Target, a cupredoxin domain-containing protein from Microvirga: MRTFTGRLTACLLATGIGGPTMAQTVSPGPSGAVTPVEIAAETINGDLRCRPPRARLPAEERLELRVVNSSERPVAFAAPKFFNASQIVESGGFTWDIAQDRFVVAPRSTVWVRLQSPVPGEYYYSCFEQGQIPTDSTSGFLIVVPAAR

Starting antibody Fv: VH: DVQLQESGPSLVKPSQTLSLTCSVTGDSITRGVWSWIRKFPGNRLEYMGYVDFDGVTNYNPSLKSRISITRDTSKNQYYLDLNSVTTEDTATYYCANITRGYWGQGTLVTVSA VL: DIVLTQSPATLSVTPGNSVSLSCRASQSISNRLHWYQQKSHESPRLLIKYASKLVSGIPSRFSGSGSGTDFTLSINSVETEDFGMYFCQQSRNLPVTFGGGTKLEIK

A model of the two together, with the target as the first chain:
Amino acid sequence: MRTFTGRLTACLLATGIGGPTMAQTVSPGPSGAVTPVEIAAETINGDLRCRPPRARLPAEERLELRVVNSSERPVAFAAPKFFNASQIVESGGFTWDIAQDRFVVAPRSTVWVRLQSPVPGEYYYSCFEQGQIPTDSTSGFLIVVPAAR
Amino acid sequence: DVQLQESGPSLVKPSQTLSLTCSVTGDSITRGVWSWIRKFPGNRLEYMGYVDFDGVTNYNPSLKSRISITRDTSKNQYYLDLNSVTTEDTATYYCANITRGYWGQGTLVTVSA
Amino acid sequence: DIVLTQSPATLSVTPGNSVSLSCRASQSISNRLHWYQQKSHESPRLLIKYASKLVSGIPSRFSGSGSGTDFTLSINSVETEDFGMYFCQQSRNLPVTFGGGTKLEIK
Repeated sequence: MRTFTGRLTACLLATGIGGPTMAQTVSPGPSGAVTPVEIAAETINGDLRCRPPRARLPAEERLELRVVNSSERPVAFAAPKFFNASQIVESGGFTWDIAQDRFVVAPRSTVWVRLQSPVPGEYYYSCFEQGQIPTDSTSGFLIVVPAAR
Repeated sequence: DVQLQESGPSLVKPSQTLSLTCSVTGDSITRGVWSWIRKFPGNRLEYMGYVDFDGVTNYNPSLKSRISITRDTSKNQYYLDLNSVTTEDTATYYCANITRGYWGQGTLVTVSA
Repeated sequence: DIVLTQSPATLSVTPGNSVSLSCRASQSISNRLHWYQQKSHESPRLLIKYASKLVSGIPSRFSGSGSGTDFTLSINSVETEDFGMYFCQQSRNLPVTFGGGTKLEIK
């Protein structure tokens, strides 16, 4: 976020005022029009788990998918049918694979994707430690439901 | 109720390509990881490789120049090709999703002149 | 490659007695060790995952323990249906590897 505003403080003067009063941290998606959805990769008793196993989100709406890796290991996140059926607007904190099907989240990092969600359906996702085979505890579904009326 | 079923020839001549099909019912190969594993005479098991839910493969380095694993999501099938076989490739071949504990019944492939 | 060494190679037991099967890894694999049973002319059957987690549908007489390099499969009060081959398998590193197996046979 830019900063700005103003005031023109100086204004003092003669003039209107406005120093920066804001926190300088910019959230990836701080809009009331953007629905956040979070998938978290975390280590429980030495095992990587990805939560929630069934993440609900509205269909055909602008939203922000956040992937949080609280583990000490790089975590791959993959949701090929979901991303291929979505309209991806922007993203941050990672580099897409060539097909825009998956990416790696660095240890102790949060990344995000802003997109128009797809039609209703169940969309498989997997998050798994880089270099290991995905398991049930590291897989789930993005459950896209019709938007409320 | 997930079932995996191997199919293909039981006899292959040396230097040819061994080709097998795994037909999966009760689950989609667009979820999870789908493997080929073989058991040699004498009960030694070898993990050959996998294709994942996105079509990404990983092969045992011992087979990397000879192995190819592919899939057809519209048929819910995945395949093994092993090139340039020798008698040392005689084994029972299994398709499997080992993280879920699903295994096919296995198919014996004999490589013999 | 991670080598898994199973011992003993053959274990003879009278039904009703309890046994322990060993699997030793060539380097630490944390808890990423899984146990299978394979009877003659059948597919491998997953018994235990992540060293100690009993798979749904497997009798409670089976249990697993260990971490790091030393792992044990225990069968409390062996039944006649338990005879066959037992394999350990690691998933800590690619390629996935299996142990050489322990044959459990009637004494």

The site combines a strand surface (A78, R102, Y124, S126, F141), the helical residues P80 and K81, and a loop running from G131 to S137. Acidic D47, D97, D101 and E129 also line it. Antibody residues are marked VH or VL and numbered sequentially along each chain, and unmarked residues belong to the target. All structures and effects on binding are computed, and none is measured.

## Variant 1: VH D52V

VH D52, in CDR-H2, forms a salt bridge with R102. The binder bearing VH D52V is predicted to engage the target far less tightly than the starting design does. Valine only grazes P134, and although VH Y50 gains contact with that proline, VH F53 loses A78, P80 and S126. The salt bridge probably also helps to seat the neighboring aromatic ring.

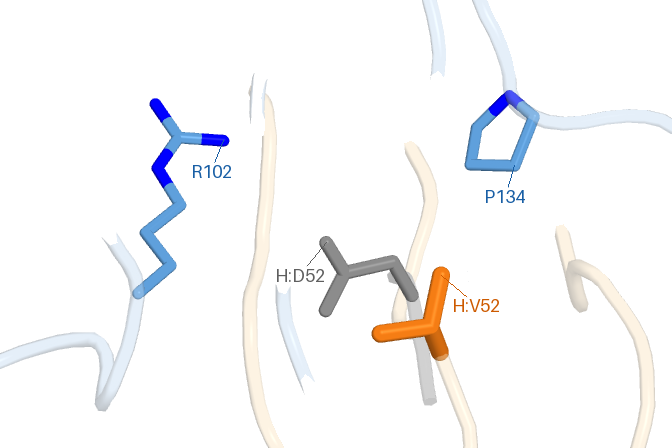
VH D52V near R102 and P134, with the old side chain gray, the new one orange and target residues blue. These views use one predicted model apiece and draw its polar contacts as dashes; the text counts only contacts that most of the models share.

## Variant 2: VH V56T

VH V56, also in CDR-H2, rests against R102. Placed in the starting design, VH V56T shifts predicted binding unfavorably. Threonine hydrogen-bonds to R102, but this may not repay the loss of nonpolar surface and the cost of stripping water from a hydroxyl.

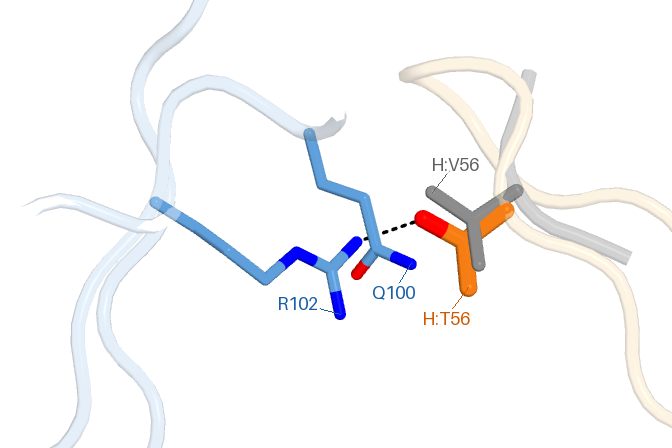
VH V56T with Q100 and R102.

## Variant 3: VL S91D

VL S91, in CDR-L3, makes only marginal contact with Q132. VL S91D produces tighter predicted binding, and this variant becomes the current lead. The aspartate lies against I133. Its extra reach may improve the fit to the target loop, though the contacts do not explain why a charge would help.

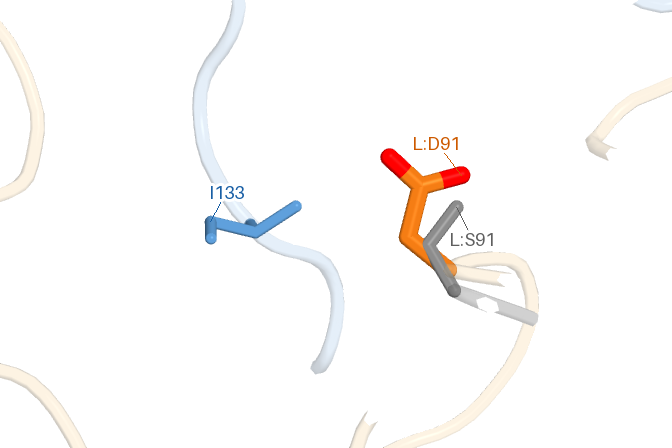
VL S91D beside I133.

## Variant 4: VH D52W

This change puts a large aromatic ring in place of the aspartate paired with R102. The computed effect of VH D52W is strongly unfavorable. The model cannot place the variant reliably, so its contacts are unknown. As with valine, loss of the negative charge is a likely cause, and bulk may add to it.

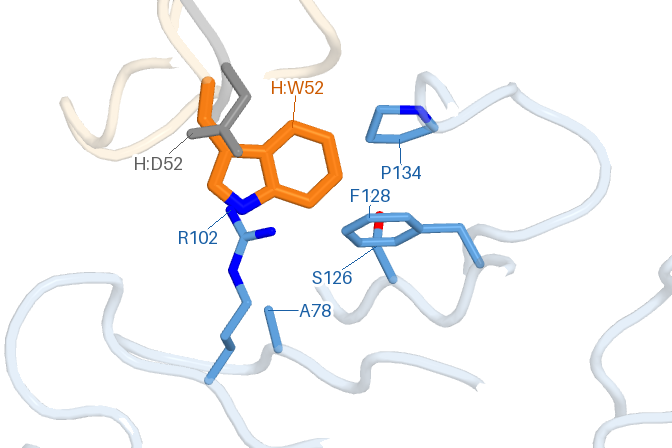
VH D52W with A78, R102, S126, F128 and P134.

## Variant 5: VH V33D

VH V33, in CDR-H1, sits against I133 and P134. The model suggests that VH V33D severely hinders recognition of the target. No dependable binding geometry emerges, but a carboxylate would plausibly be costly to bury against two nonpolar side chains.

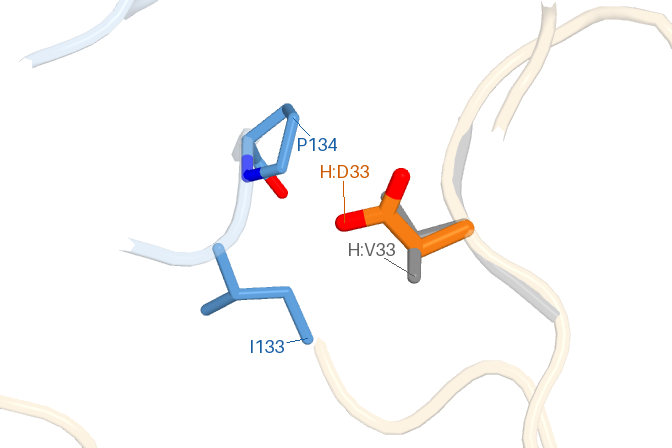
VH V33D, laid onto the earlier design's pose, with I133 and P134.

## Variant 6: VH R31Y

VH R31, in CDR-H1, lies across the rings of Y124 and F141. In predicted binding, the VH R31Y variant is essentially unchanged, and the current lead stands. Tyrosine touches the same residues, which suggests that this patch does not need a positive charge.

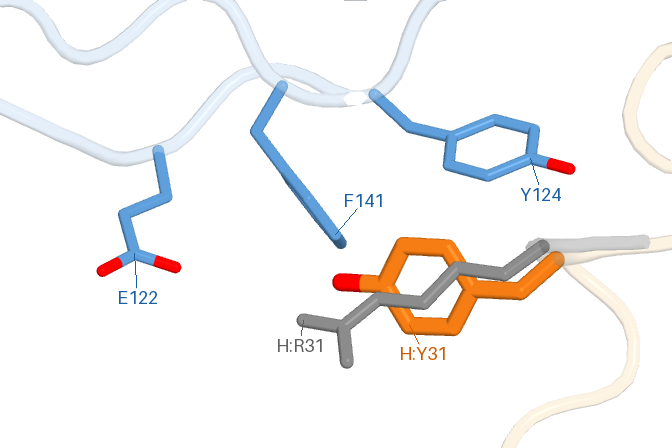
VH R31Y with E122, Y124 and F141.

## Variant 7: VH R31I

Here a branched aliphatic side chain replaces the arginine on Y124 and F141. The binder bearing VH R31I is expected to engage the target more tightly than the current lead does, and it takes over as lead, retaining VL S91D. The partners stay the same, so contacts alone do not account for the gain. Compact, nonpolar isoleucine may fit the rings better than either arginine or tyrosine.

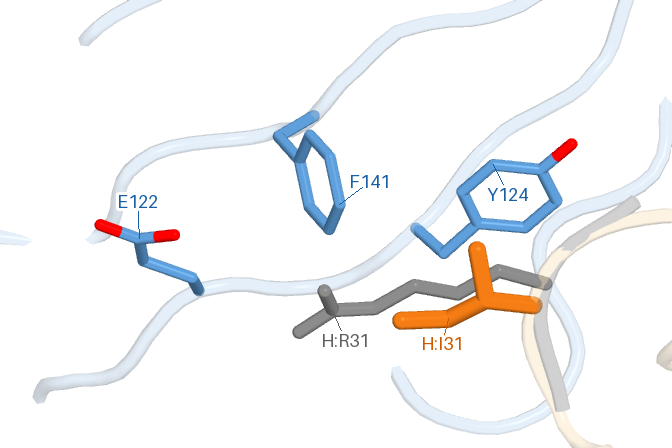
VH R31I with E122, Y124 and F141.

## Variant 8: VH D52W

Tryptophan again replaces the salt-bridge partner of R102, now alongside VH R31I. In this background, VH D52W shifts modelled binding sharply for the worse. The pose is again uncertain, and the gain in CDR-H1 apparently cannot make up for the missing aspartate.

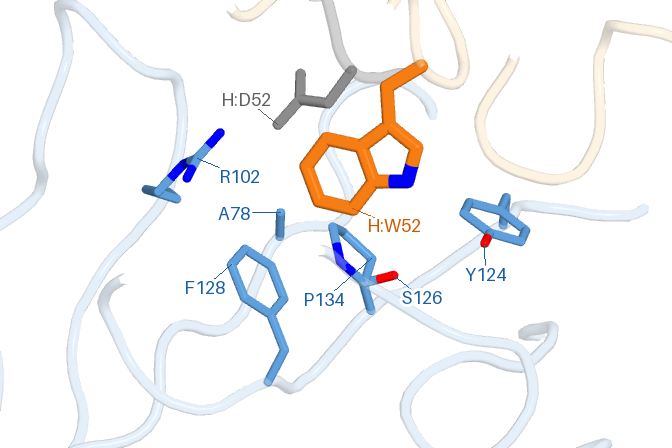
VH D52W with A78, R102, Y124, S126, F128 and P134.

## Variant 9: VH R100L

VH R100, in CDR-H3, forms a salt bridge with D136. VH R100L leaves predicted binding about the same and is not carried forward. Leucine makes no persistent target contact, but D136 gains a salt bridge with the framework residue VL K49 and a hydrogen bond with VL Y50. These probably compensate for the arginine.

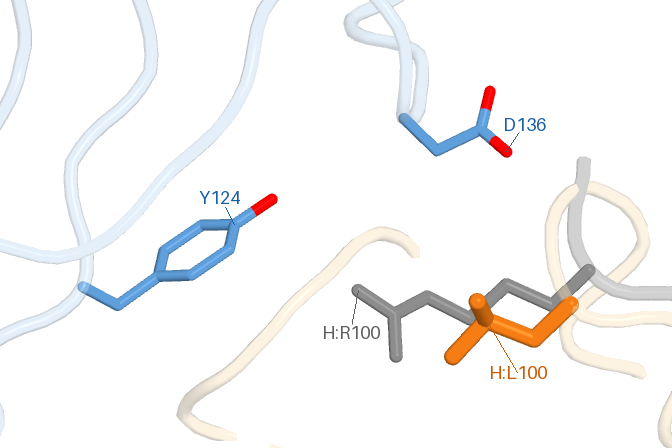
VH R100L with Y124 and D136.

## Variant 10: VH D54M

VH D54, in CDR-H2, touches P80 and D101 and forms a salt bridge with R102, while lying close to the like charges of D97 and D101. The predicted effect of VH D54M is highly unfavorable. Methionine contacts A78, P80, Q100, D101 and R102, and VH F53 loses contact with P134. The charge pair with R102 seems to be worth more than broader packing and relief from repulsion together.

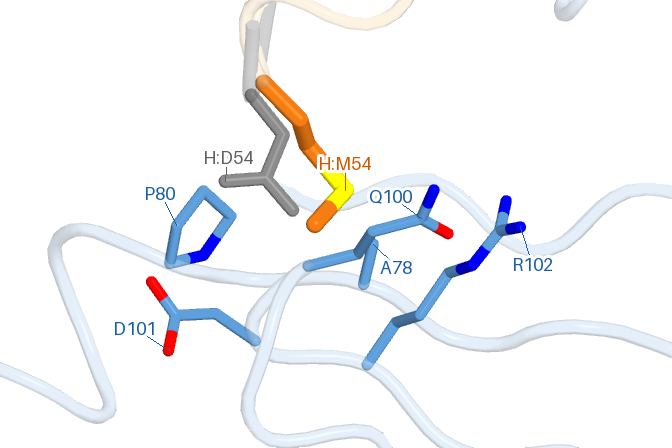
VH D54M with A78, P80, Q100, D101 and R102.

## Variant 11: VH R100Y

This change replaces the arginine paired with D136 by tyrosine. The model suggests that VH R100Y has no appreciable effect on recognition, so the current lead stays. The tyrosine and VH T99 both touch D136, which again bonds with VL K49 and VL Y50. With these partners available, the arginine appears dispensable.

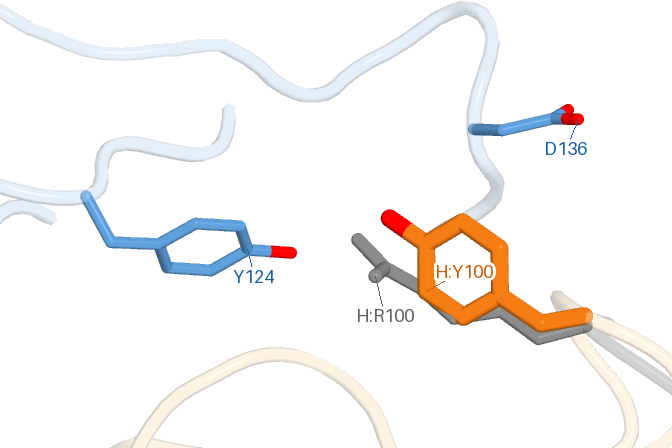
VH R100Y with Y124 and D136.

## Variant 12: VL L94E

VL L94, in CDR-L3, rests on Q132 in the current lead. Predicted binding of the VL L94E variant is impaired. Glutamate contacts G131 and Q132 and makes a backbone-to-backbone hydrogen bond with G131. Its charge gains no salt bridge, however, which may make it a poorer cover for this loop than leucine.

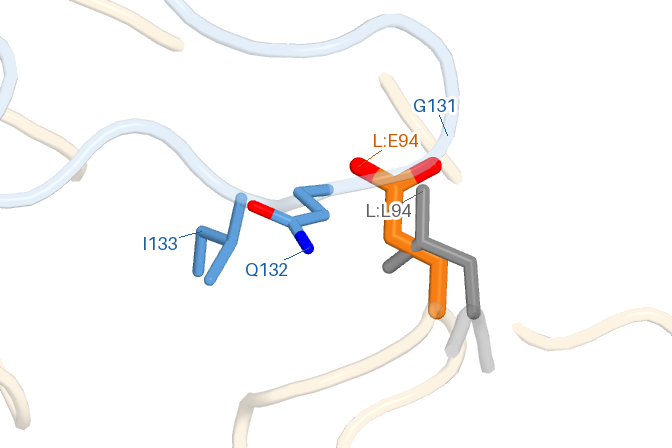
VL L94E with G131, Q132 and I133.

## Variant 13: VH V56W

Tryptophan replaces the valine that leans on R102. The binder bearing VH V56W is predicted to engage the target about as tightly as the current lead does, and the change is not kept. The ring touches both R102 and D97. Elsewhere, VL K49 replaces VH R100 as the partner of D136, and VL L94 gains a backbone hydrogen bond to Q132. Taken with the threonine result, this suggests that nonpolar surface matters more here than size.

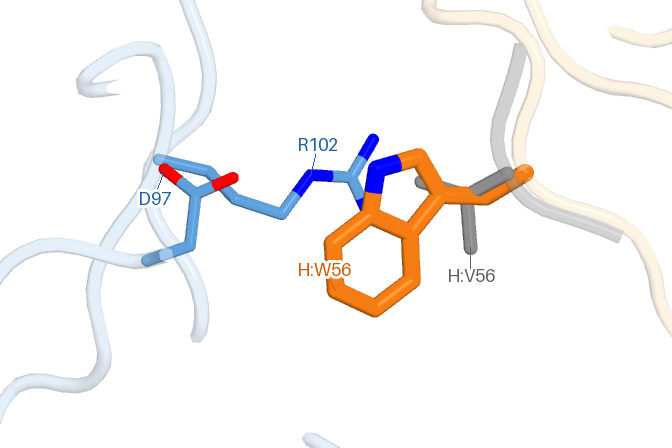
VH V56W with D97 and R102.

## Variant 14: VH G32Y

VH G32, in CDR-H1, makes a backbone hydrogen bond to Y124. Added to the current lead, VH G32Y shifts computed binding favorably, and the variant becomes the new lead. Tyrosine keeps that bond and adds packing against Y124. D136 again passes from VH R100 to VL K49, and VL L94 gains its backbone bond to Q132. Both shifts also accompany VH V56W without benefit, so the new packing is the likelier cause.

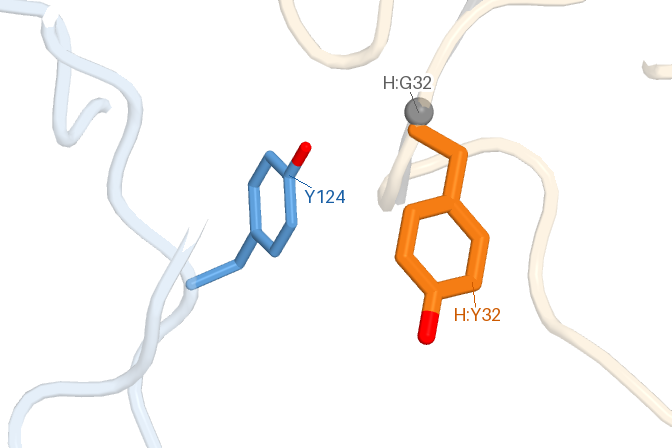
VH G32Y beside Y124.

## Variant 15: VH D52W

The aspartate paired with R102 is changed to tryptophan in the lead containing VH G32Y. Here VH D52W produces much weaker predicted binding. The ring settles against S126, F128 and P134, while VH D54 moves away from D101 and loses its packing on R102. VL L94 trades its backbone bond to Q132 for a bond and packing with G131. The new contacts apparently cannot replace the salt bridge, consistent with the other variants at this position.

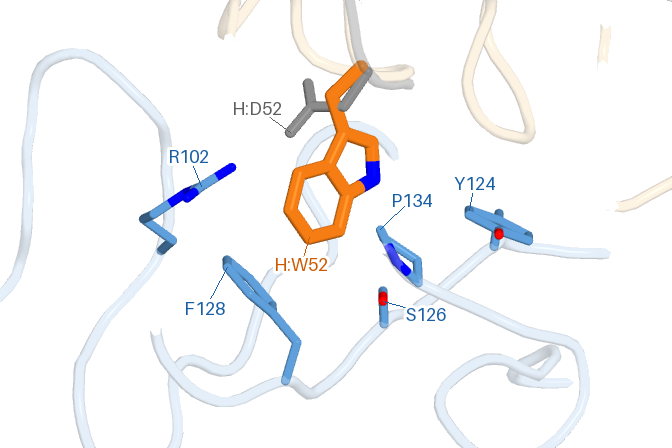
VH D52W with R102, Y124, S126, F128 and P134.

## Final design

The best design carries VL S91D, VH R31I and VH G32Y. Its interface is modelled with confidence, and it is predicted to bind far better than the starting design.

Final sequence: VH: DVQLQESGPSLVKPSQTLSLTCSVTGDSITIYVWSWIRKFPGNRLEYMGYVDFDGVTNYNPSLKSRISITRDTSKNQYYLDLNSVTTEDTATYYCANITRGYWGQGTLVTVSA VL: DIVLTQSPATLSVTPGNSVSLSCRASQSISNRLHWYQQKSHESPRLLIKYASKLVSGIPSRFSGSGSGTDFTLSINSVETEDFGMYFCQQDRNLPVTFGGGTKLEIK

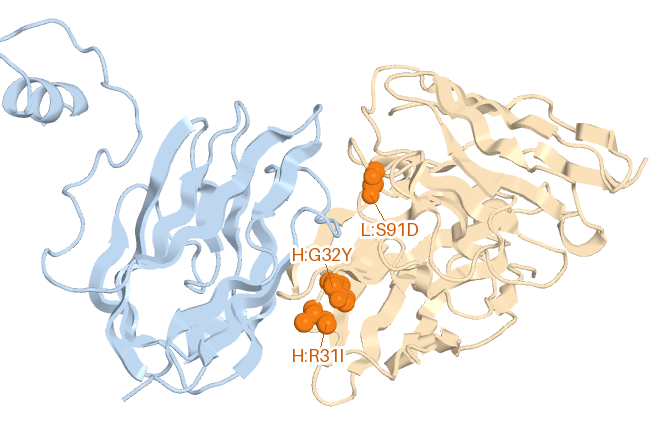
The final complex, with the target pale blue, the binder pale orange and the side chains that differ from the start as orange spheres.

## What the predictions favor

The predictions favor aspartates at both VH 52 and VH 54, paired with R102 and flanking VH F53, which lies on A78, P80, Y124 and S126. The Y124 and F141 patch is best served by compact, nonpolar isoleucine at VH 31 and by tyrosine at VH 32, with its backbone hydrogen bond intact. Valine at VH 33 suits I133 and P134, and leucine at VL 94 suits Q132. Aspartate is preferred to serine at VL 91, although it shows no clear target contact in the final model.

There is more freedom at VH 56, which accepts valine or tryptophan, and at VH 100, where leucine and tyrosine are tolerated, probably because VL K49 can pair with D136.

The predictions argue most strongly against trading either CDR-H2 aspartate for a hydrophobic residue or placing a negative charge at VH 33. Threonine at VH 56 and glutamate at VL 94 are also disfavored, even though each adds a hydrogen bond.